Substitutions in a nanobody designed against signal recognition particle 19 kDa protein

The target was the signal recognition particle 19 kDa protein from Methanomicrobiales.

Target sequence: MEKGECILYPCYFNAALSRAEGRRVPRNIAAKGPNANDVERALRRLGIACQAEEHHHPAHWARHEGRIIATYTGKKEALIKKVARAIEVRK

Starting nanobody, numbered sequentially along the chain: QVQLVESGGGLVQPGGRLRLSCAASGFTSDDYGMQWYRQSPGTERELVAAIGYDGIPSDYGDSVKGRFTISRDNAKTTVYLEMNSLKPEDTATYYCSAFDRRGRYWGRGTQVTVSS

Modelled complex:
């Protein structure tokens, strides 16, 4: 069965967070304060189908960020790096 | 209004090749990516390939890796799918797709039939 869905949280890409707080990319490719819209835009620019959900992570730092479900057949870590580089942010 | 129009489908023998085109119009910017999907009767629609606004392919379905190539013209209004080493299991209706802030758009599809 091939169900290529990856769940992405904006915190994965947040330069202000430590890895323990949820960042999953090196700070040098992370963004300042990315939100769900920034992640969605990056996925649209990559041509990766996605769907936003208004879910709140139990942790305080994620209470207003939501999450994005992306359709991707590769590895999630590869997708996370692609998204980080495609986020159009002031860096 | 956004329109996506596929072309280039047809009947081809196993081992053959085809090139599909998808012409896009009505988008307000050119910073969107595009995808090819396909669907056979009785199956779910599956991703074939995806390409970014920058012309760099971002994903390929496992069954087509190494055989299909997605590309995009310099004006970013047309996306192509170069299909090589075609197999009977590649028989499907092929759809191009894109999305922006407002939602997702689909073409009407073009039929590809691989049969001797």
């Amino acid at each position: 069965m091939e169900k290529g869905e990856c769940i992405l949280y904006p915190c994965y890409f947040n330069a202000a967070l430590s890895r323990a707080e949820g960042r999953r990319v090196p700070r040098n490719i992370a963004a300042k304060g990315p939100n769900a819209n920034d992640v969605e835009r990056a996925l649209r620019r990559l041509g990766i189908a996605c769907q936003a959900e208004e879910h709140h992570h139990p942790a305080h730092w994620a209470r207003h960020e939501g999450r994005i479900i992306a359709t991707y057949t590769g590895k999630k870590e590869a997708l996370i790096k692609k998204v980080a580089r495609a986020i159009e942010v002031r860096k | 209004q956004v329109q996506l129009v596929e072309s280039g489908g047809g009947l081809v023998q196993p081992g053959g090749r085809l090139r599909l085109s998808c012409a896009a119009s009505g988008f307000t910017s050119d910073d969107y990516g595009m995808q090819w999907y396909r669907q056979s009767p009785g199956t779910e629609r599956e991703l074939v390939a995806a390409i970014g606004y920058d012309g760099i392919p971002s994903d390929y379905g496992d069954s087509v890796k190494g055989r299909f190539t997605i590309s995009r013209d310099n004006a970013k209004t047309t996306v192509y799918l170069e299909m090589n080493s075609l197999k009977p299991e590649d028989t499907a209706t092929y759809y191009c797709s894109a999305f922006d802030r407002r939602g997702r758009y689909w073409g009407r599809g073009t039929q590809v039939t691989v049969s001797s």

All structures and binding effects described here were predicted by computation, not measured in a laboratory.

The first variant carried Arg104Met in the nanobody's CDR3, and predicted binding was reduced. Methionine packed against target Ala49, which arginine had only grazed, but contacts shifted elsewhere. Binder Asp31 moved its salt bridge from target Arg45 to Arg44, and binder Gly33 and Tyr53 lost their backbone hydrogen bonds to those arginines. New contacts, including a salt bridge from binder Glu44 to target Lys3, apparently did not compensate. The starting design remained the running best.

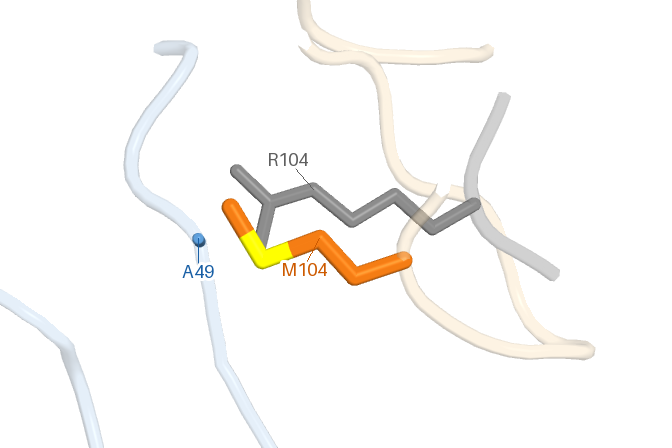
Arg104Met beside target Ala49, with the old side chain in gray, the new one in orange and the target in blue. Here and below, any dashes link polar atoms that lie close in one sampled model; the text follows the consensus of the predictions, so the two can differ.

With Gly33Glu in CDR1, predicted affinity fell sharply. The glycine had made a backbone-to-backbone hydrogen bond with target Arg44, whereas the variant could not be placed reliably on the target. A glutamate near arginines may look attractive, but such a close approach of main chains probably left no room for it.

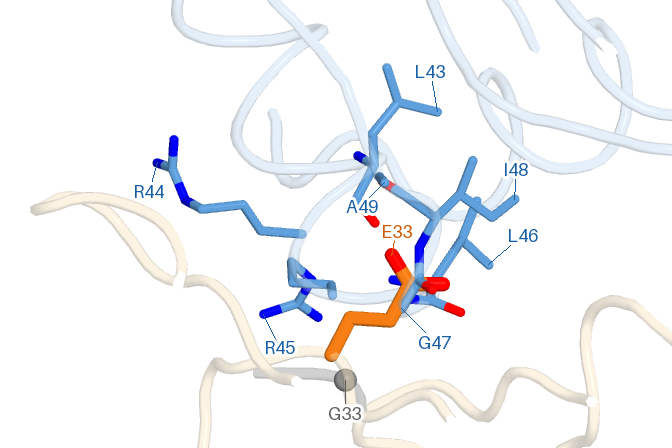
Gly33Glu overlaid on the earlier design's pose, with target residues Leu43 through Ala49.

Ile51Phe in CDR2 left predicted binding essentially unchanged. Isoleucine had only brushed target Leu46 and Gly47, and phenylalanine only brushed Ala49, with the nanobody now in a different pose. Neither side chain contributed much contact, and the substitution was not kept.

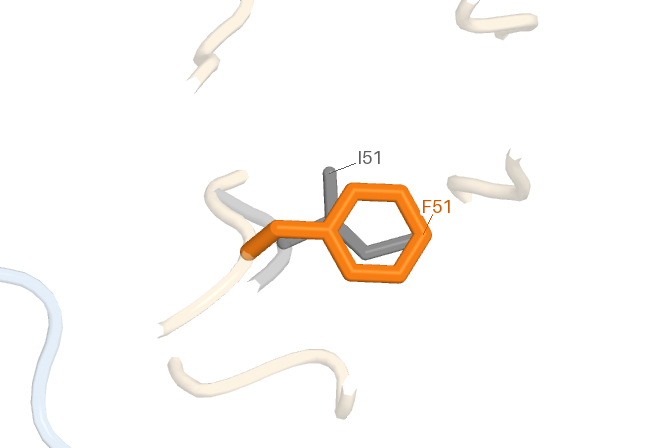
Ile51Phe, with the old binder overlaid on the new pose and no target residue close enough to draw.

Tyr53Phe, also in CDR2, made no real difference to predicted affinity. The backbone hydrogen bond with target Arg45 survived, while the tyrosine's additional hydrogen bond and packing against that arginine disappeared. Binder Gln35 also stopped packing on target Gly47, and binder Arg101 came near the like-charged target Arg44. The main chain seemed to matter more at position 53 than the hydroxyl. Tyrosine stayed.

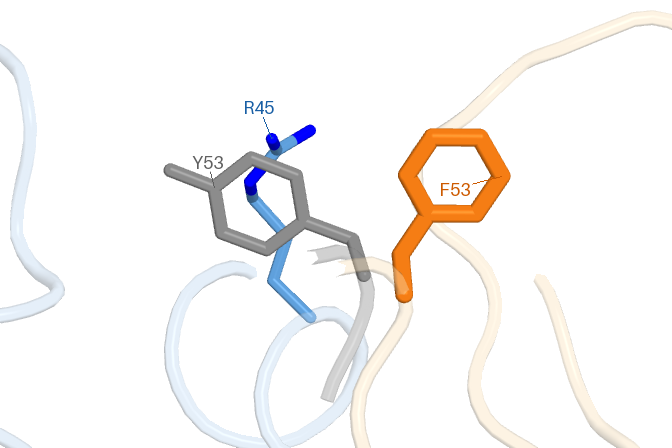
Tyr53Phe next to target Arg45.

The CDR3 pair Asp100Asn and Arg104Lys gave a poorer predicted binder. The original residues had made only glancing contact with target Arg44 and Ala49, respectively, yet the variant had no dependable pose. Those faint contacts did not explain the loss, and neither substitution could be blamed individually.

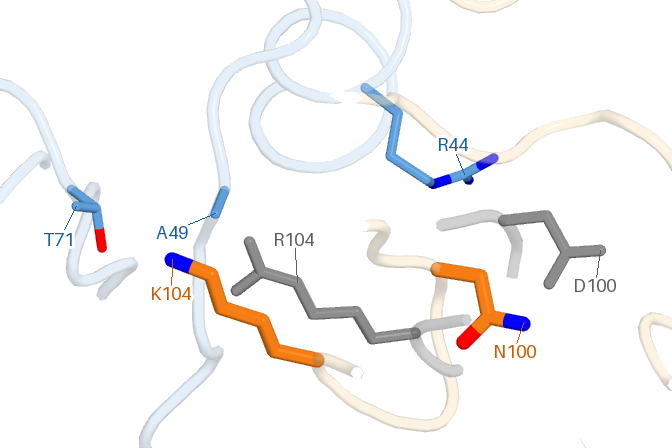
Asp100Asn and Arg104Lys with target Arg44, Ala49 and Thr71.

After Arg101Ser in CDR3, predicted binding was improved. Both residues sat at the fringe of target Arg44, so no new contact accounted for the gain. One plausible reason was electrostatic: serine removed a positive charge from beside a positively charged part of the target. This variant became the running best.

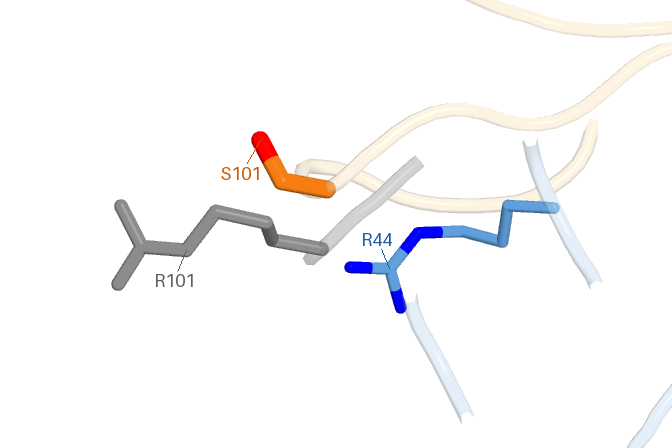
Arg101Ser near target Arg44.

Asp59Asn in CDR2 lowered predicted affinity. Aspartate had packed against target Tyr72 and Thr73 and hydrogen-bonded to the threonine, including its backbone. Asparagine kept the Tyr72 packing and a hydrogen bond to Thr73, but lost the backbone bond and the packing on Thr73. The amide is similar in shape but replaces an acceptor oxygen with a donor group, which probably suited this loop less well.

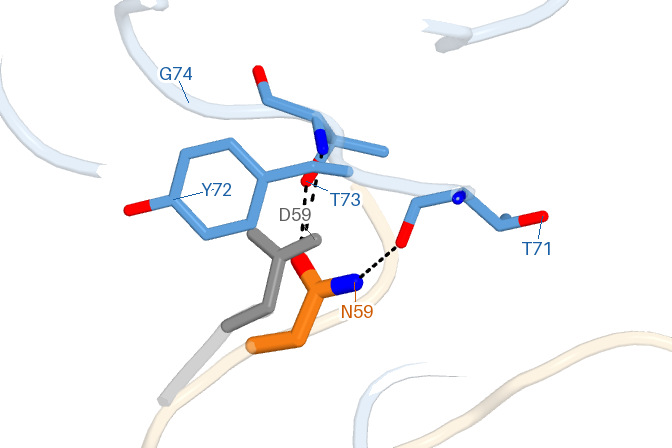
Asp59Asn with target Thr71, Tyr72, Thr73 and Gly74.

Next door, Ser58Asn produced a better predicted binder. Serine had hydrogen-bonded to the backbone of target Leu46 and packed against Ile48. Asparagine preserved that bond, packed against Leu46 instead, and added a hydrogen bond to target Lys82. Its longer side chain, able both to donate and to accept, seemed well suited to bridging the Leu46 backbone and the lysine's amino group. It joined Ser101 in the running best.

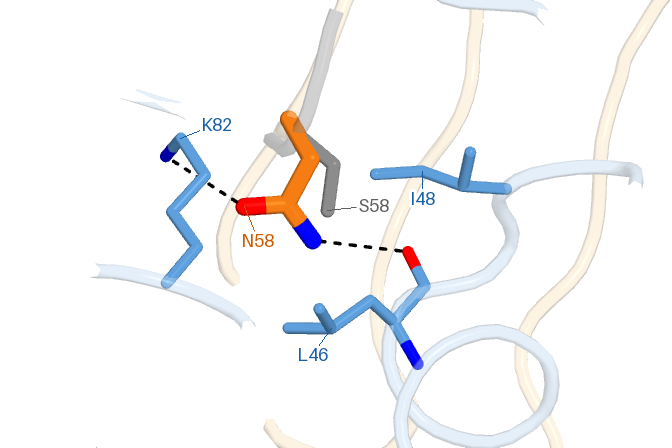
Ser58Asn among target Leu46, Ile48 and Lys82.

With Asp59Ala, predicted binding was reduced. Alanine made no lasting contact where aspartate had engaged target Tyr72 and Thr73, and the neighboring framework residue, binder Tyr60, lost its backbone hydrogen bond to Thr73. Binder Gly33 gained a backbone bond with target Arg45, and binder Asn58 packed on target Ile48, but these evidently did not make up for releasing the loop.

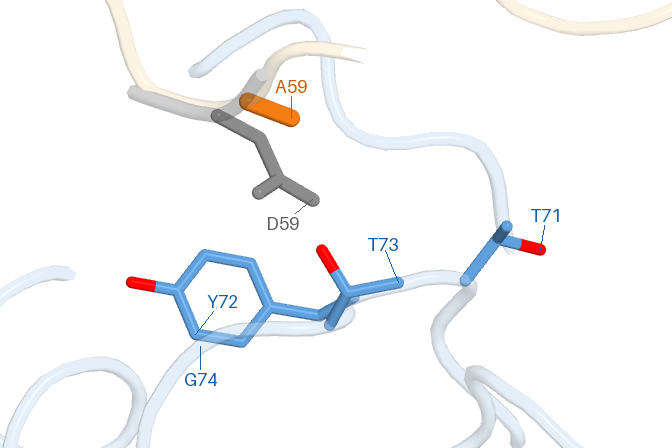
Asp59Ala facing target Thr71 through Gly74.

Combining Gly33Leu in CDR1 with Phe99Tyr in CDR3 made predicted affinity fall steeply. In the running best, Gly33 bonded to the backbone of target Arg44, and Phe99 packed against target Arg44, Ile48 and Ala49. No trustworthy pose emerged for the variant. Crowding at position 33 would fit the earlier glutamate result, although the tyrosine's effect could not be separated out.

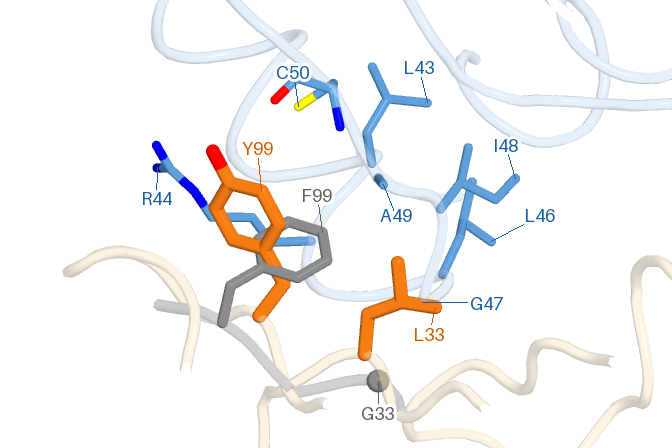
Gly33Leu and Phe99Tyr overlaid on the earlier design's pose, with target residues including Arg44, Ile48 and Ala49.

Gly52Met in CDR2 gave a much poorer predicted binder. Gly52 had formed a backbone-to-backbone hydrogen bond with target Leu46, and with methionine there the nanobody had no convincing placement. The likely problem was a side chain intruding where the main chains needed to meet.

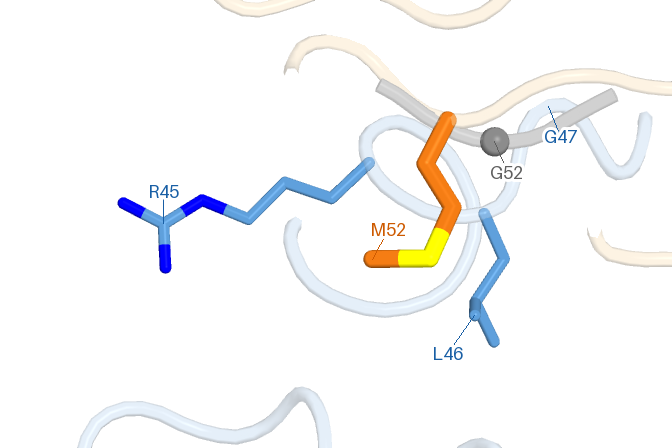
Gly52Met with target Arg45, Leu46 and Gly47.

When Gly52Phe was tried, predicted binding was greatly reduced. Again, a pose that included the glycine's bond to target Leu46 gave way to an uncertain one. A rigid ring fared like the flexible methionine, suggesting that bulk itself was the obstacle, though small side chains went untested. Glycine was retained.

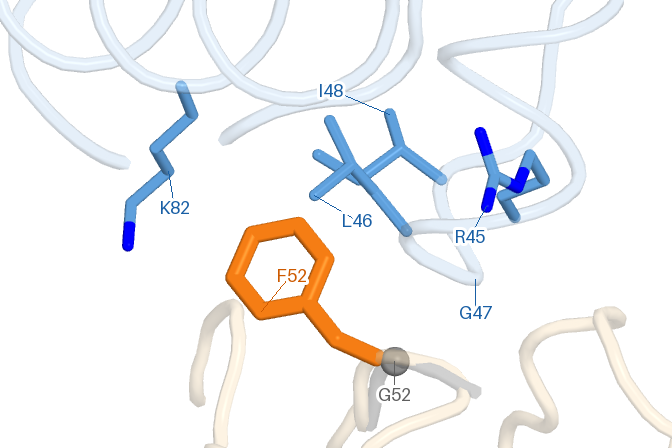
Gly52Phe overlaid on the earlier design's pose, with target Arg45 through Ile48 and Lys82.

Predicted affinity with Asp59Gly fell below that of the running best. Like alanine, glycine kept no stable hold on target Tyr72 or Thr73, and binder Tyr60 lost its bond to Thr73. Binder Asn58 shifted its packing from target Leu46 to Ile48, Gly33 bonded to the backbone of target Arg45, and binder Asp62 gained a salt bridge with target Lys3. These gains did not appear to replace the aspartate's interactions.

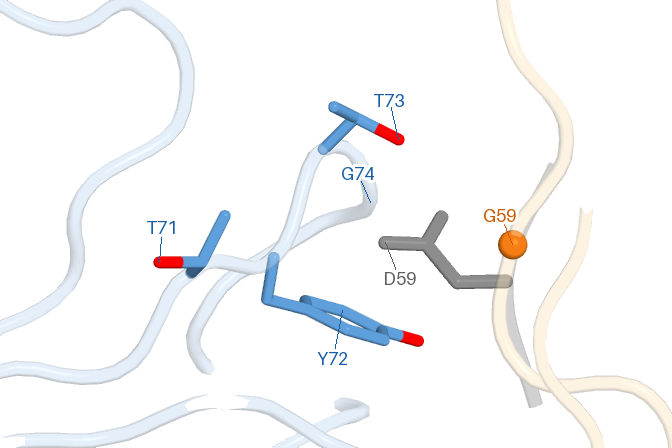
Asp59Gly opposite target Thr71 through Gly74.

Phe99Gln and Asp100Ser were introduced together in CDR3, and predicted binding was improved. Phenylalanine had packed against target Arg44, Ile48 and Ala49. Glutamine kept the Arg44 packing, packed against Cys50 and hydrogen-bonded to its backbone, while Ser100 stayed as marginal to Arg44 as aspartate had been. Binder framework residue Leu47 gained packing on target Thr71, and binder Asn58 lost its packing on target Leu46. An amide can satisfy a strand's exposed backbone as a phenyl ring cannot, which may explain the gain, but neither substitution was tested alone. Both entered the running best.

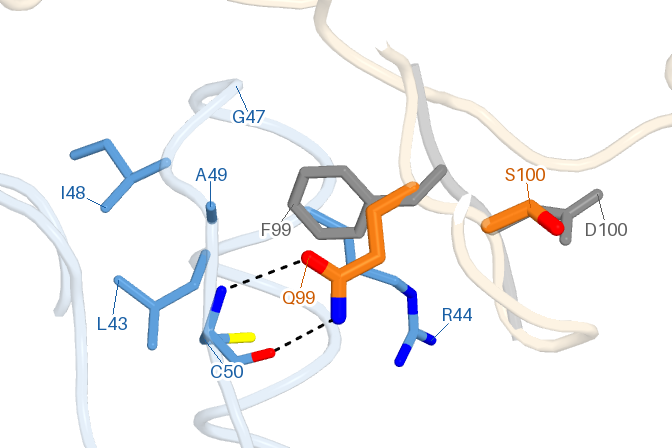
Phe99Gln and Asp100Ser with target residues including Arg44, Ile48, Ala49 and Cys50.

The CDR2 combination of Tyr53Gln and Asp59Tyr was a far poorer predicted binder. Gln53 kept the backbone bond with target Arg45 and added packing against it. Tyr59 packed against target Thr71, Tyr72 and Thr73 but lacked the aspartate's hydrogen bonds, and binder Tyr60 also lost its bond to Thr73. The pattern suggested that packing could not replace polar contacts at this loop, although the size of the drop could not be assigned to either substitution.

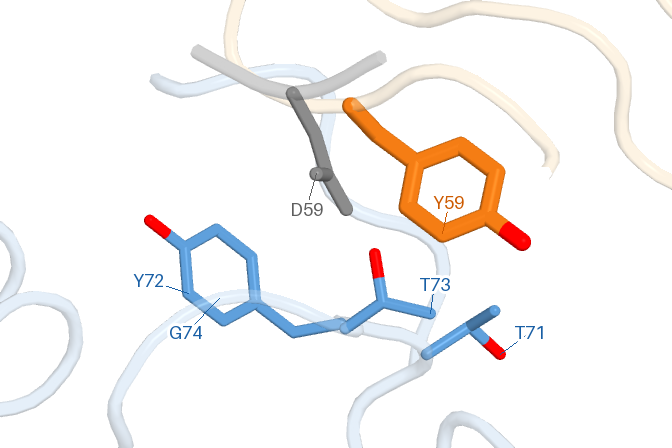
Asp59Tyr against target Thr71 through Gly74.

With Ser101Asp, predicted binding was about the same. Aspartate, like serine, made only faint contact with target Arg44 and formed no salt bridge, while binder Asp31 lost its packing on target Arg45. The earlier gain at this position therefore seemed to come from removing arginine, with nothing more to be had from a negative charge. Serine was kept.

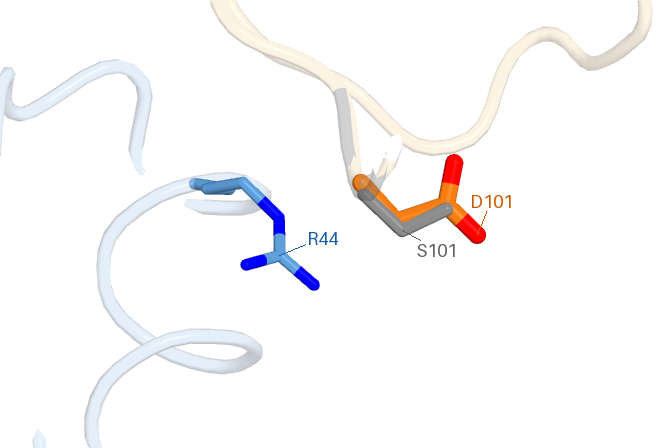
Ser101Asp near target Arg44.

Tyr53His left predicted affinity roughly where it had been. Tyrosine in the running best held target Arg45 only through the backbone, and histidine kept that bond while adding packing and another hydrogen bond to the arginine. As with phenylalanine, changing the side-chain contacts here had little effect, and the substitution was not adopted.

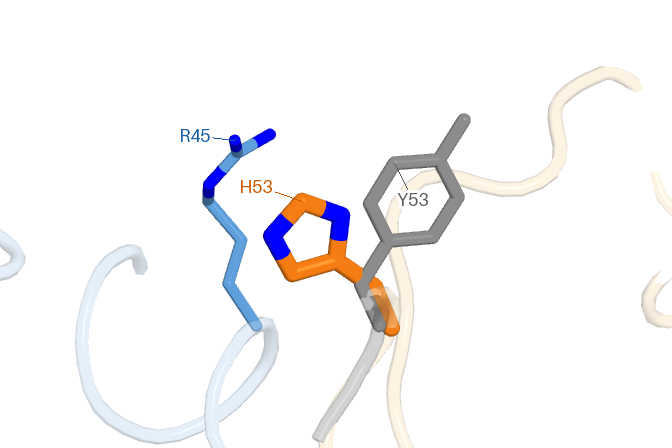
Tyr53His beside target Arg45.

The best design overall carried Ser58Asn, Phe99Gln, Asp100Ser and Arg101Ser. It was a much better predicted binder than the starting nanobody, and its interface was modelled with confidence.

Final sequence: QVQLVESGGGLVQPGGRLRLSCAASGFTSDDYGMQWYRQSPGTERELVAAIGYDGIPNDYGDSVKGRFTISRDNAKTTVYLEMNSLKPEDTATYYCSAQSSRGRYWGRGTQVTVSS

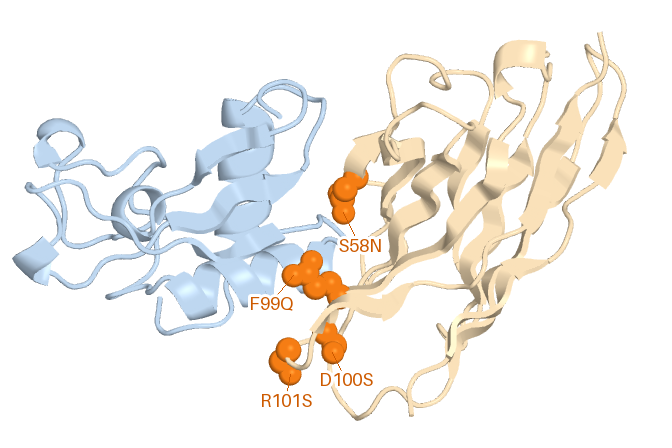
The whole final complex, with the target in pale blue, the binder in pale orange and side chains that differ from the start as orange spheres.

For this target, the predictions favored a binder that approached the main chain from Arg44 to Gly47 closely. Binder Gly33, Tyr53 and Gly52 made backbone hydrogen bonds with target Arg44, Arg45 and Leu46, respectively. Glycine was preferred at 33 and 52, whereas 53 accepted tyrosine, phenylalanine or histidine. Binder Asp31 supplied a salt bridge to target Arg45, and Gln35 bonded to the backbone of target Gly47, though neither was varied.

Around that core, the predictions favored well-placed polar side chains. Aspartate at binder position 59 held target Tyr72 and Thr73, supported by the Tyr60 backbone. Asparagine at 58 linked target Leu46 and Lys82. Glutamine at 99, introduced with Ser100, reached the backbone of target Cys50, and binder Leu47 packed on target Thr71 in that design. Serine or aspartate served equally well at 101.

The predictions argued against large side chains at binder positions 33 and 52, every tested replacement of Asp59, and arginine at 101 beside target Arg44. They also favored leaving binder Arg104 in place, since both variants that changed it lost predicted affinity despite its slight direct contact.